A single phenylalanine stood out at this site, set in a loop on a surface otherwise rich in arginines. It belonged to endonuclease III, a DNA repair enzyme, from an Anaerolineales bacterium, and the sequence we will look at may be just one domain of that protein.

The target sequence was: MVLQENQTEIELSNEANQRDSVMELLRLLQEQHPDARCQLEYDNPLQLMIAAILTAQSTERKVNQITPLLFSRYETAAEFAAASRQDLEKLIRPTGFYRQKARYIQGACEILLEEHDGEVPRHMDALLKLPGISRKIANIILAEAFEQEEGIVVDTHVMRVAQRLGLTEQRHPKQIELDLMESFPRQNWSEAAYLLSFHGNRVCYNRRPNCTRCPLNDICPASQG

The starting design, a helical minibinder of 63 residues, was: MTLMEMMLKAVRESEEKYNEDDYQELFNDIILETGQEDEFESSGITQEEFIERLEKELDELER

Structure prediction before any mutation:
């Protein structure tokens, strides 16, 4: 019985150490990046959906500069769908790729009217049918507007930081997401995504990462000093 | 000047270090200022691929 008790204690200790290690990682990142959260400004799920479409190949900072005027002009899915394409394009142009984004916004709003009573659906399958809504954008909507944790958003920052920290050996975003979902408790999935993303953007650069300022420097297998 | 040359010039003349989001914003600002949105979108190159090329060019210039 002693051997069995020791093996059980070892197994529990290993799980506790892994859980403690992951939670310590999150704590250190939160201290470094206390503002790591969705930075998009929105009043409702429709505004969040539109802002998220606009963020593609842009930044939340740039999108927030234009959405106050955009959302003062158009409030409902019906208003967006009926908007002049040219007027919409002009308003969103600073976010880049504005012709495609305008098509996506109006096409998504038309489907909301036809199939969802003008409301943003709360299900991944329905969101993925909307033009311009990737799994990344759908997870942002589900987590932010509906408090549903369905996955971990893997952008280029998350991918780089997770690989450098040894949280994954995978190279494809889908496999990286799966590894991260195993590592972090479900309630922390959105938090982990934002913390890793902000860290990659601010500290763990693609070129010449700032390891001397990194709170994870002492434990990072990829540390450059 | 090509878009890549404009990006390289802007980054190299800055005393500030750029993070990845800064490249995206700089790219979008230059595209907007030069009116090259349609030309770039028809090129078949993604913004991400362009920025990867930019970073490689910067590394080569810094050797």
């Amino acid at each position: 019985m002693v051997l069995q008790e020791n093996q059980t204690e070892i197994e529990l200790s290993n799980e506790a150490n892994q859980r403690d290690s992951v939670m310590e990682l999150l704590r250190l990142l939160q201290e470094q990046h206390p503002d790591a959260r969705c930075q998009l400004e929105y009043d409702n799920p429709l505004q969040l959906m539109i802002a998220a479409i606009l963020t593609a190949q842009s930044t939340e900072r740039k999108v927030n500069q234009i959405t106050p005027l955009l959302f003062s002009r158009y409030e409902t899915a019906a208003e967006f769908a009926a908007a002049s394409r040219q007027d919409l394009e002009k308003l969103i142009r600073p976010t880049g790729f504005y012709r495609q984004k305008a098509r996506y916004i109006q096409g998504a709003c038309e489907i909301l009217l036809e199939e969802h009573d003008g409301e943003v659906p709360r299900h991944m399958d329905a969101l993925l049918k909307l033009p311009g809504i990737s799994r990344k954008i759908a997870n942002i909507i589900l987590a932010e507007a509906f408090e549903q944790e369905e996955g971990i958003v893997v952008d280029t920052h998350v991918m780089r930081v997770a690989q450098r920290l040894g949280l994954t050996e995978q190279r494809h975003p889908k496999q990286i997401e799966l590894d991260l979902m195993e590592s972090f408790p479900r309630q922390n999935w959105s938090e982990a995504a934002y913390l890793l993303s902000f860290h990659g953007n601010r500290v763990c650069y693609n070129r010449r990462p700032n390891c001397t300022r990194c709170p994870l420097n002492d434990i990072c297998p990829a540390s450059q000093g | 000047m090509t878009l890549m040359e404009m990006m390289l010039k802007a980054v190299r003349e800055s005393e500030e270090k750029y993070n990845e989001d800064d490249y995206q914003e700089l790219f979008n600002d230059i595209i907007l200022e030069t009116g090259q949105e349609d030309e770039f979108e028809s090129s078949g190159i993604t913004q991400e691929e362009f920025i990867e090329r930019l970073e490689k060019e910067l590394d080569e210039l810094e050797r």

Every structure and outcome here came from computation, and none was measured at the bench.

That phenylalanine was the target's Phe97, and it lay against the binder's third helix. The binder's second helix ran past the target's Gln57, Thr59 and Arg61, while its fourth reached a loop carrying Arg207 and Arg208. Each trial began from the running best, which at first was the starting design.

## Trial 1: Asp21

The first mutation changed the binder's aspartate 21 to glutamine. In the second helix, the aspartate had rested against the target's Thr59 and Asn201, hydrogen bonding to Asn201 through both side chain and backbone.

Predicted affinity fell. The complex could not be modelled with confidence, so the glutamine's contacts were unknown. A longer, neutral side chain may have fitted this spot less well.

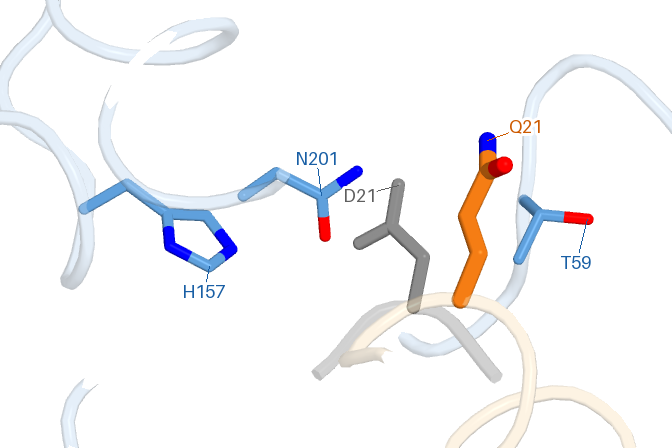
Aspartate 21 to glutamine near the target's Thr59, His157 and Asn201, with the old side chain gray, the new one orange and target residues blue. Here and below, any dashes link polar atoms that lie close in one sampled model; some don't hold up in repeat predictions, and the text doesn't count them.

## Trial 2: Glu20, Gln24 and Glu48

Next, glutamate 20 went to asparagine, glutamine 24 to asparagine and glutamate 48 to threonine. Glu20 had hydrogen bonded to the target's His157 and formed a salt bridge with Arg160. Gln24 had only grazed the target, and Glu48 had no lasting contact.

Together they were predicted to weaken binding, and no reliable arrangement emerged. Losing the charge that paired with Arg160 was a plausible cause, but the mutations could not be judged separately.

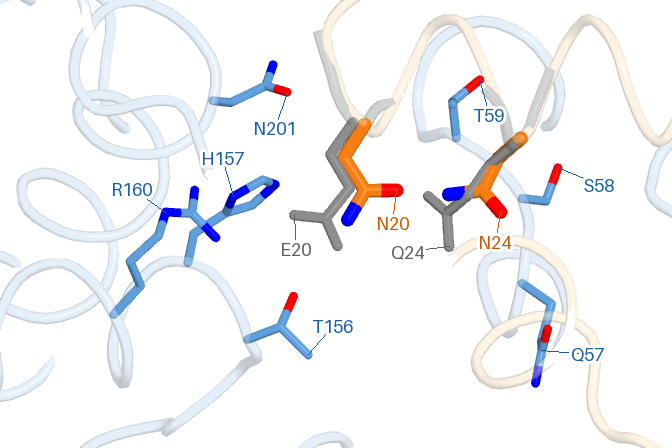
Glutamate 20 to asparagine and glutamine 24 to asparagine, with the target's Gln57, Thr59, His157 and Arg160.

## Trial 3: Glu25, Leu58 and Glu62

This trial changed glutamate 25 to asparagine, leucine 58 to lysine and glutamate 62 to aspartate. Glu25, in the second helix, had hydrogen bonded to the target's Thr59 and paired with Arg61. In the fourth helix, Leu58 had leaned on the target's Arg207, and Glu62 had formed salt bridges with Arg207 and Arg208.

The modelled interaction got weaker, and the binder's placement was uncertain. Removing an acid beside one arginine and adding a positive charge beside another could both have contributed.

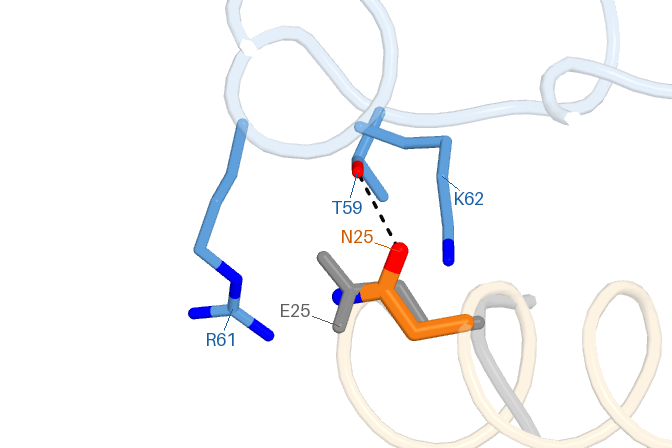
Glutamate 25 to asparagine beside the target's Thr59, Arg61 and Lys62.

## Trial 4: Glu55

Glutamate 55 was changed to methionine on its own. From the fourth helix, it had hydrogen bonded to the target's Asn206 and lain against Arg207.

This mutation was predicted to weaken binding, with no trustworthy structure to inspect. Methionine has similar reach but no charge and little capacity for hydrogen bonding, so it probably suited this polar, positive loop poorly.

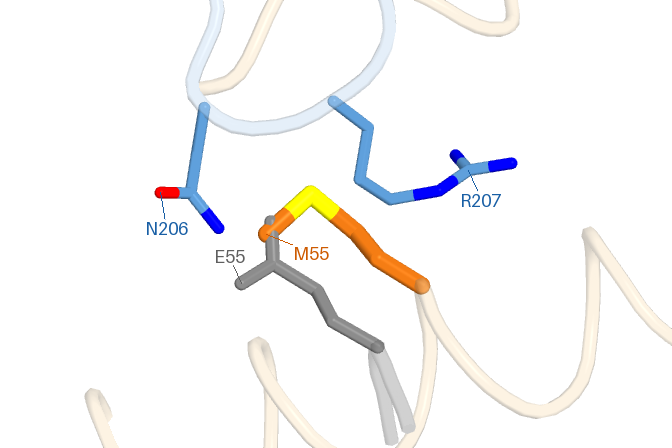
Glutamate 55 to methionine beside the target's Asn206 and Arg207.

## Trial 5: Glu25

Here the mutation was glutamate 25 to aspartate, which shortened the side chain by one carbon. The glutamate had touched and hydrogen bonded to the target's Thr59 while making a salt bridge with Arg61.

Predicted affinity rose sharply, and this design became the running best. The aspartate made the same contacts, so the partners alone did not explain the gain. A shorter acid has fewer conformations to give up on binding, and it may have matched the gap better.

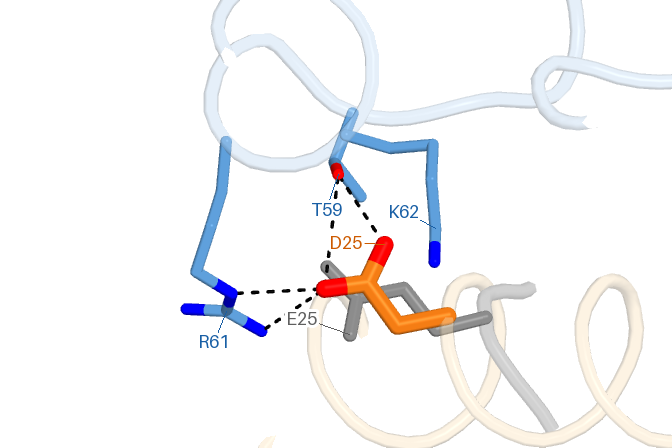
Glutamate 25 to aspartate with the target's Thr59, Arg61 and Lys62.

## Trial 6: Gln24

With Asp25 in place, its neighbour was changed, glutamine 24 to methionine. The glutamine had only brushed the target's Gln57, Ser58 and Thr59.

The modelled interaction got stronger, and the methionine was carried forward. It settled against Ser58 and Thr59. Even polar residues offer carbon surfaces, and a flexible, nonpolar side chain probably covered these without burying an unpaired amide.

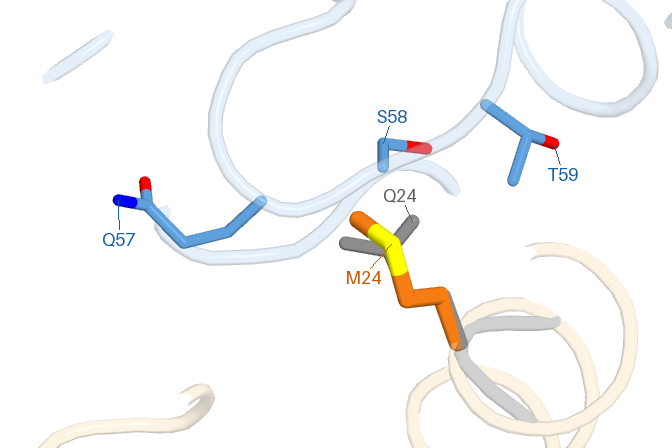
Glutamine 24 to methionine against the target's Gln57, Ser58 and Thr59.

## Trial 7: Glu41

In the third helix, glutamate 41 was changed to arginine. The glutamate had rested on the target's Phe97.

Predicted affinity fell steeply. The arginine still lay on Phe97, and the binder's Glu37 gained contacts there, including a hydrogen bond to the backbone. However, the salt bridges from Glu37 to the target's Arg93 and from the binder's Asp59 to Arg208 disappeared. Reversing a charge opposite so positive a surface may have shifted the whole binder.

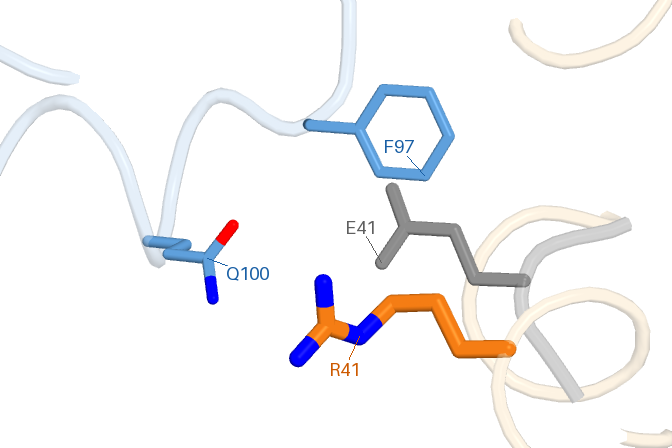
Glutamate 41 to arginine near the target's Phe97 and Gln100.

## Trial 8: Asn28, Gly35 and Glu55

Three mutations came together: asparagine 28 to histidine, glycine 35 to glutamate and glutamate 55 to aspartate. Asn28, in the second helix, had hydrogen bonded to the backbone of the target's Gln57. Gly35, in a loop, had scarcely reached Arg93, and Glu55 had lain against Arg207.

The combination was predicted to weaken binding. All three replacements kept those contacts, Glu35 formed no salt bridge, and the binder's Asp25 now also touched the target's Lys62. Nothing in that picture accounted for the loss.

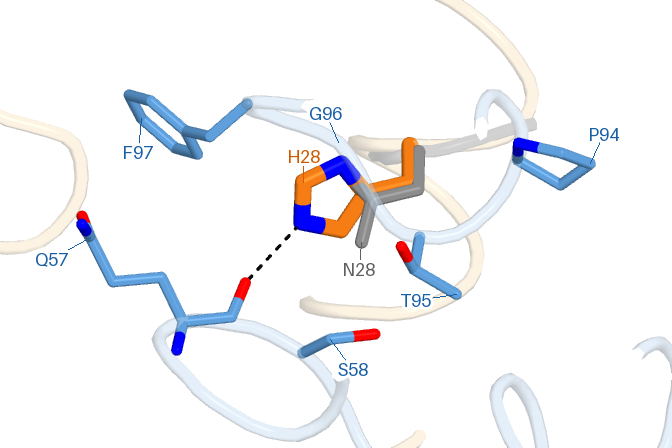
Asparagine 28 to histidine among the target's Gln57, Ser58, Gly96 and Phe97.

## Trial 9: Asn28

Position 28 was then changed alone, asparagine 28 to glutamine. The asparagine's contact had been its hydrogen bond to the backbone of the target's Gln57.

The modelled interaction got much weaker. Yet the glutamine kept that bond and added one to the backbone of Gly96, so an extra hydrogen bond was no guarantee of improvement. Backbone cannot easily move aside, and the space may have been too tight for anything larger than asparagine.

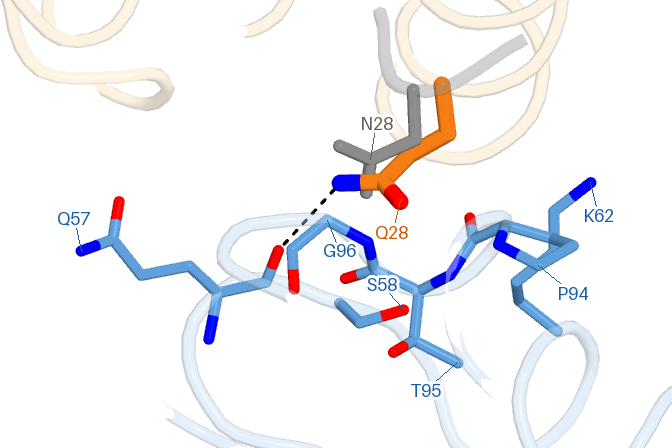
Asparagine 28 to glutamine near the target's Gln57, Lys62 and Gly96.

## Trial 10: Asp21

This time the change was aspartate 21 to glutamate. In the running best, Asp21 had touched the target's Thr59 and hydrogen bonded to Asn201 through its own backbone.

Predicted affinity fell. The glutamate preserved both contacts and also pressed against Asn201. Glutamine had lost here too, and the two share an extra carbon, which suggested that length mattered even with the charge retained.

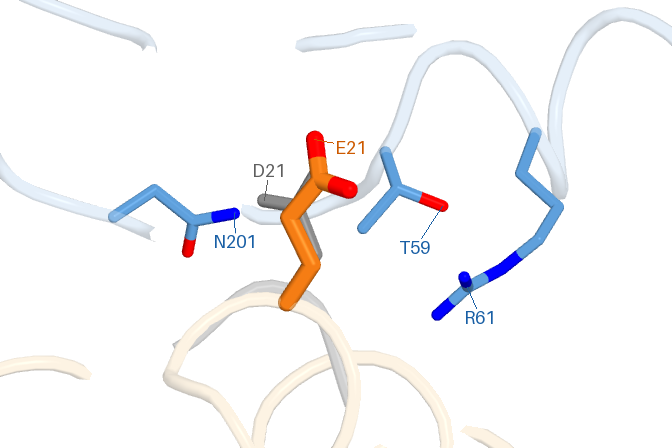
Aspartate 21 to glutamate with the target's Thr59, Arg61 and Asn201.

## Trial 11: Asp25

Aspartate 25 was changed to tryptophan. The aspartate had sat against the target's Thr59, hydrogen bonding to it and pairing with Arg61.

This was predicted to weaken binding greatly, and the binder could not be placed with confidence. The bulky ring could not form the salt bridge and probably crowded the site as well.

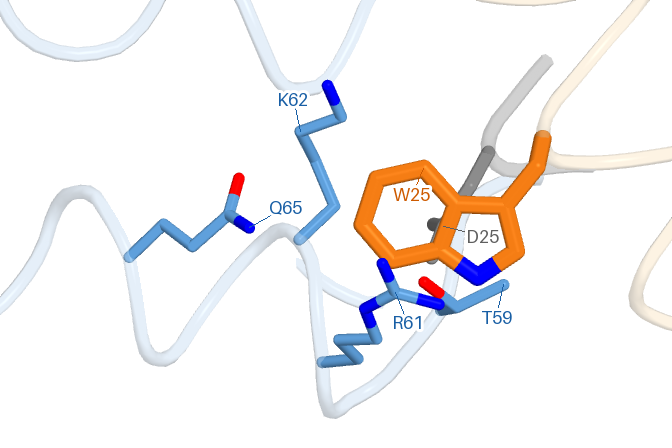
Aspartate 25 to tryptophan near the target's Thr59, Arg61, Lys62 and Gln65.

## Trial 12: Leu32

Further along the second helix, leucine 32 went to tyrosine. The leucine had lain across the target's Arg93 and Pro94.

Predicted affinity stayed about level, and the running best kept its leucine. Tyrosine covered the same residues, which suggested a patch that accepted either a branched or an aromatic side chain.

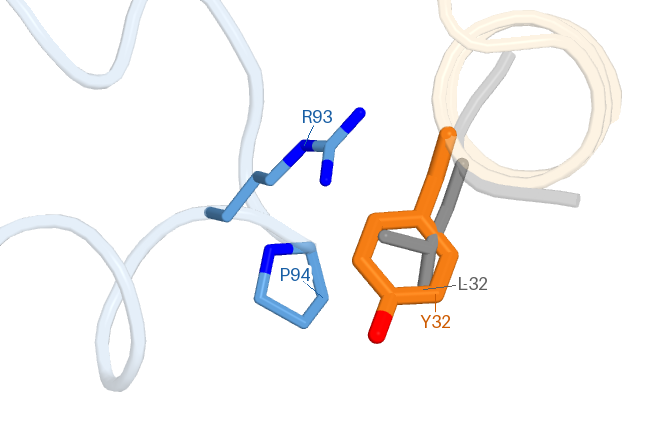
Leucine 32 to tyrosine against the target's Arg93 and Pro94.

## Trial 13: Glu20, Glu41 and Glu62

This trial changed glutamate 20 to glutamine, glutamate 41 to methionine and glutamate 62 to asparagine. Glu20 had hydrogen bonded to the target's His157 and, through its backbone, to Asn201. Glu41 had touched Phe97, and Glu62 had paired with Arg208.

The modelled interaction became far weaker. Gln20 stayed against His157 and Asn201 but lost the hydrogen bond to the histidine. Met41 remained on Phe97, while Asn62 made no stable contact. Stripping so much negative charge was a likely cause, though no single mutation could be blamed.

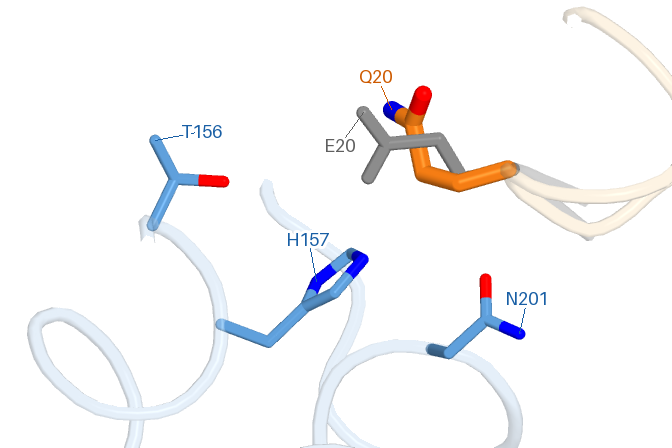
Glutamate 20 to glutamine with the target's Thr156, His157 and Asn201.

## Trial 14: Lys17, Glu37 and Gln47

The mutations here were lysine 17 to glutamate, glutamate 37 to aspartate and glutamine 47 to alanine. Lys17, in a loop, had rested on the target's Tyr205. Glu37, in the third helix, had paired with Arg93 and touched Tyr98. Gln47, in the fourth, had lain against Gln57 and hydrogen bonded to its backbone.

Predicted affinity rose, and all three entered the running best. Glu17 only skimmed Tyr205, Asp37 kept the earlier contacts, and Ala47 stayed against Gln57, now hydrogen bonding through its own backbone. The binder's Glu41 gained a hydrogen bond to the Phe97 backbone and its Glu48 reached Gln57, although Asp59 lost its salt bridge to Arg208. A more negative binder and a closer fit may both have helped, but the credit belonged to the set.

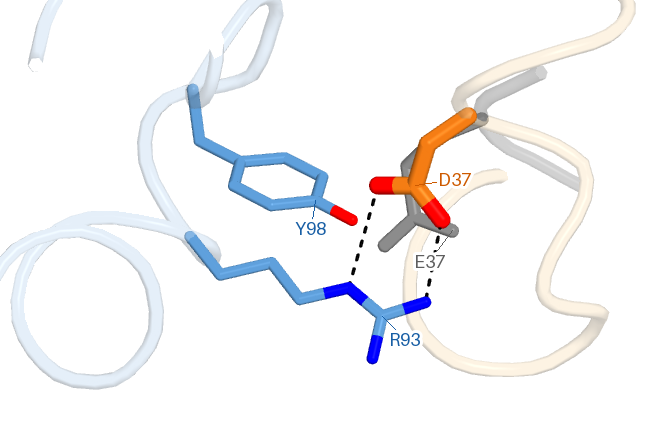
Glutamate 37 to aspartate beside the target's Arg93 and Tyr98.

## Trial 15: Asp25

Next came aspartate 25 to asparagine, which kept the size and removed the charge. The aspartate had hydrogen bonded to the target's Thr59 and formed a salt bridge with Arg61.

The mutation was predicted to weaken binding. Asparagine held on to Thr59 but lost the salt bridge. The binder's Glu20 also shifted toward Asn201, giving up its bonds to His157 and Arg160. Short length alone was apparently not enough at position 25.

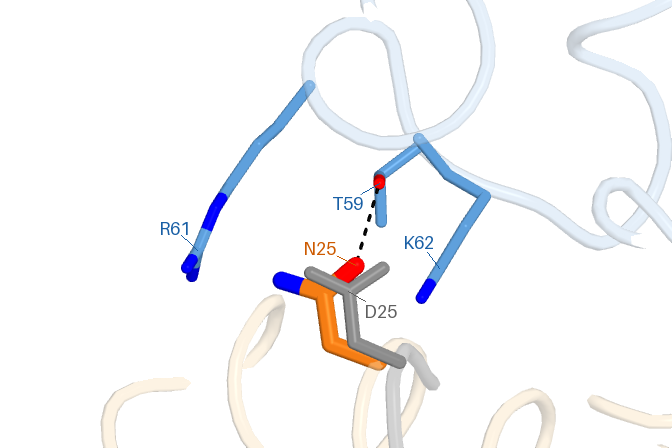
Aspartate 25 to asparagine with the target's Thr59, Arg61 and Lys62.

## Trial 16: Asp25, Glu55 and Glu62

In this trial, aspartate 25 went to isoleucine, glutamate 55 to aspartate and glutamate 62 to arginine. Asp25 had engaged the target's Thr59 and Arg61, Glu55 its Asn206 and Arg207, and Glu62 its Arg207 and Arg208.

Predicted affinity dropped a long way, and no dependable structure resulted. Isoleucine could not pair with Arg61, and the new arginine would probably have been repelled by the target's arginines, though neither effect was isolated.

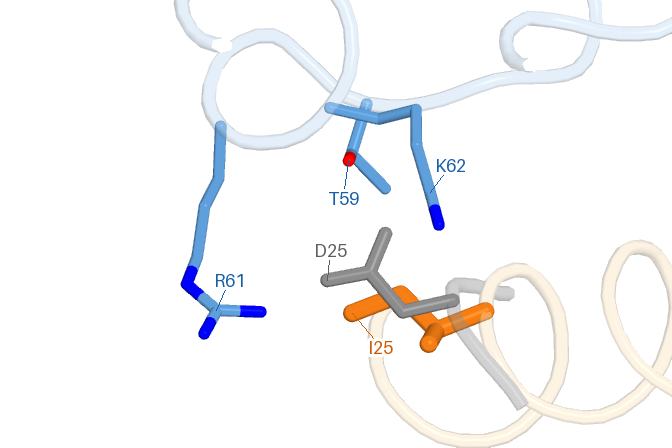
Aspartate 25 to isoleucine near the target's Thr59, Arg61 and Lys62.

## Trial 17: Asp38

In the third helix, aspartate 38 was changed to glutamate. The aspartate had formed a salt bridge with the target's Arg99.

The modelled interaction got weaker. Glutamate kept the bridge and lay more closely against Arg99, but the binder's distant Asp21 lost its side-chain hydrogen bond to Asn201. The longer side chain may have nudged the binder out of position.

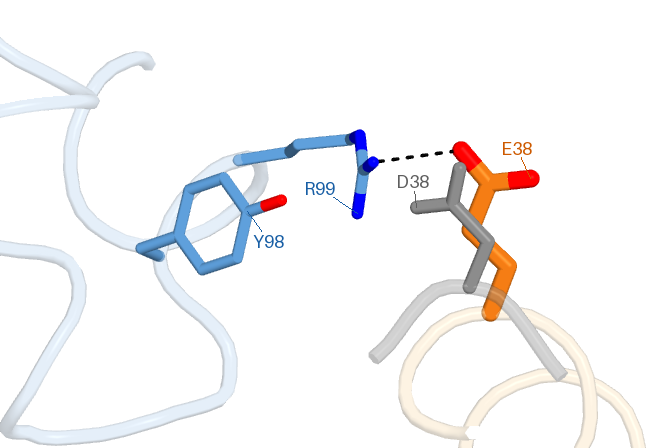
Aspartate 38 to glutamate beside the target's Tyr98 and Arg99.

## What this target wanted

The best design overall came from trial 14. It carried Glu17, Met24, Asp25, Asp37 and Ala47, had a confidently modelled interface, and was predicted to bind far more strongly than the starting design.

Its sequence was: MTLMEMMLKAVRESEEEYNEDDYMDLFNDIILETGQDDEFESSGITAEEFIERLEKELDELER

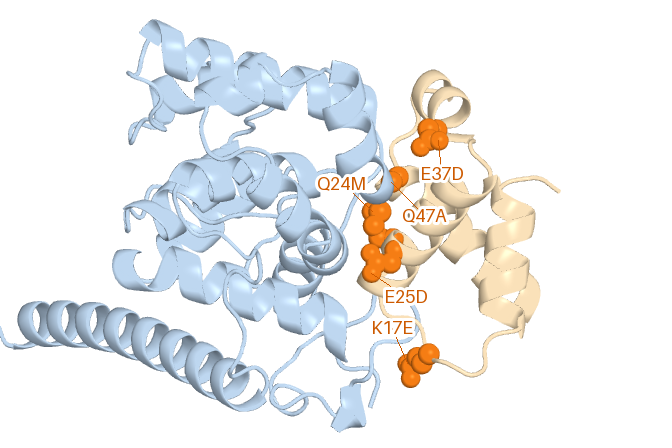
The whole final complex, with the target pale blue, the binder pale orange and the side chains that differ from the start as orange spheres.

The predictions favored an acidic binder face with closely matched side-chain lengths. The clearest case was the binder's position 25, facing the target's Thr59 and Arg61, where aspartate did better than glutamate, asparagine or tryptophan. Around it, they favored a short aspartate at 21 for Asn201, a nonpolar methionine at 24 over Ser58 and Thr59, and a small asparagine at 28 for the Gln57 backbone. Position 32 accepted leucine or tyrosine.

Further out, the binder's Glu20 paired with the target's Arg160, Asp37 with Arg93, and Asp38 with Arg99. Its Glu41 met Phe97, while Glu55, Asp59 and Glu62 held the loop from Asn206 to Arg208. Glu17, Asp37 and Ala47 were favored only as a group.

The predictions argued against removing or reversing the binder's interface acids, putting bulk at 25, and lengthening the side chains at 21, 28 or 38, even when the longer residue made an additional contact.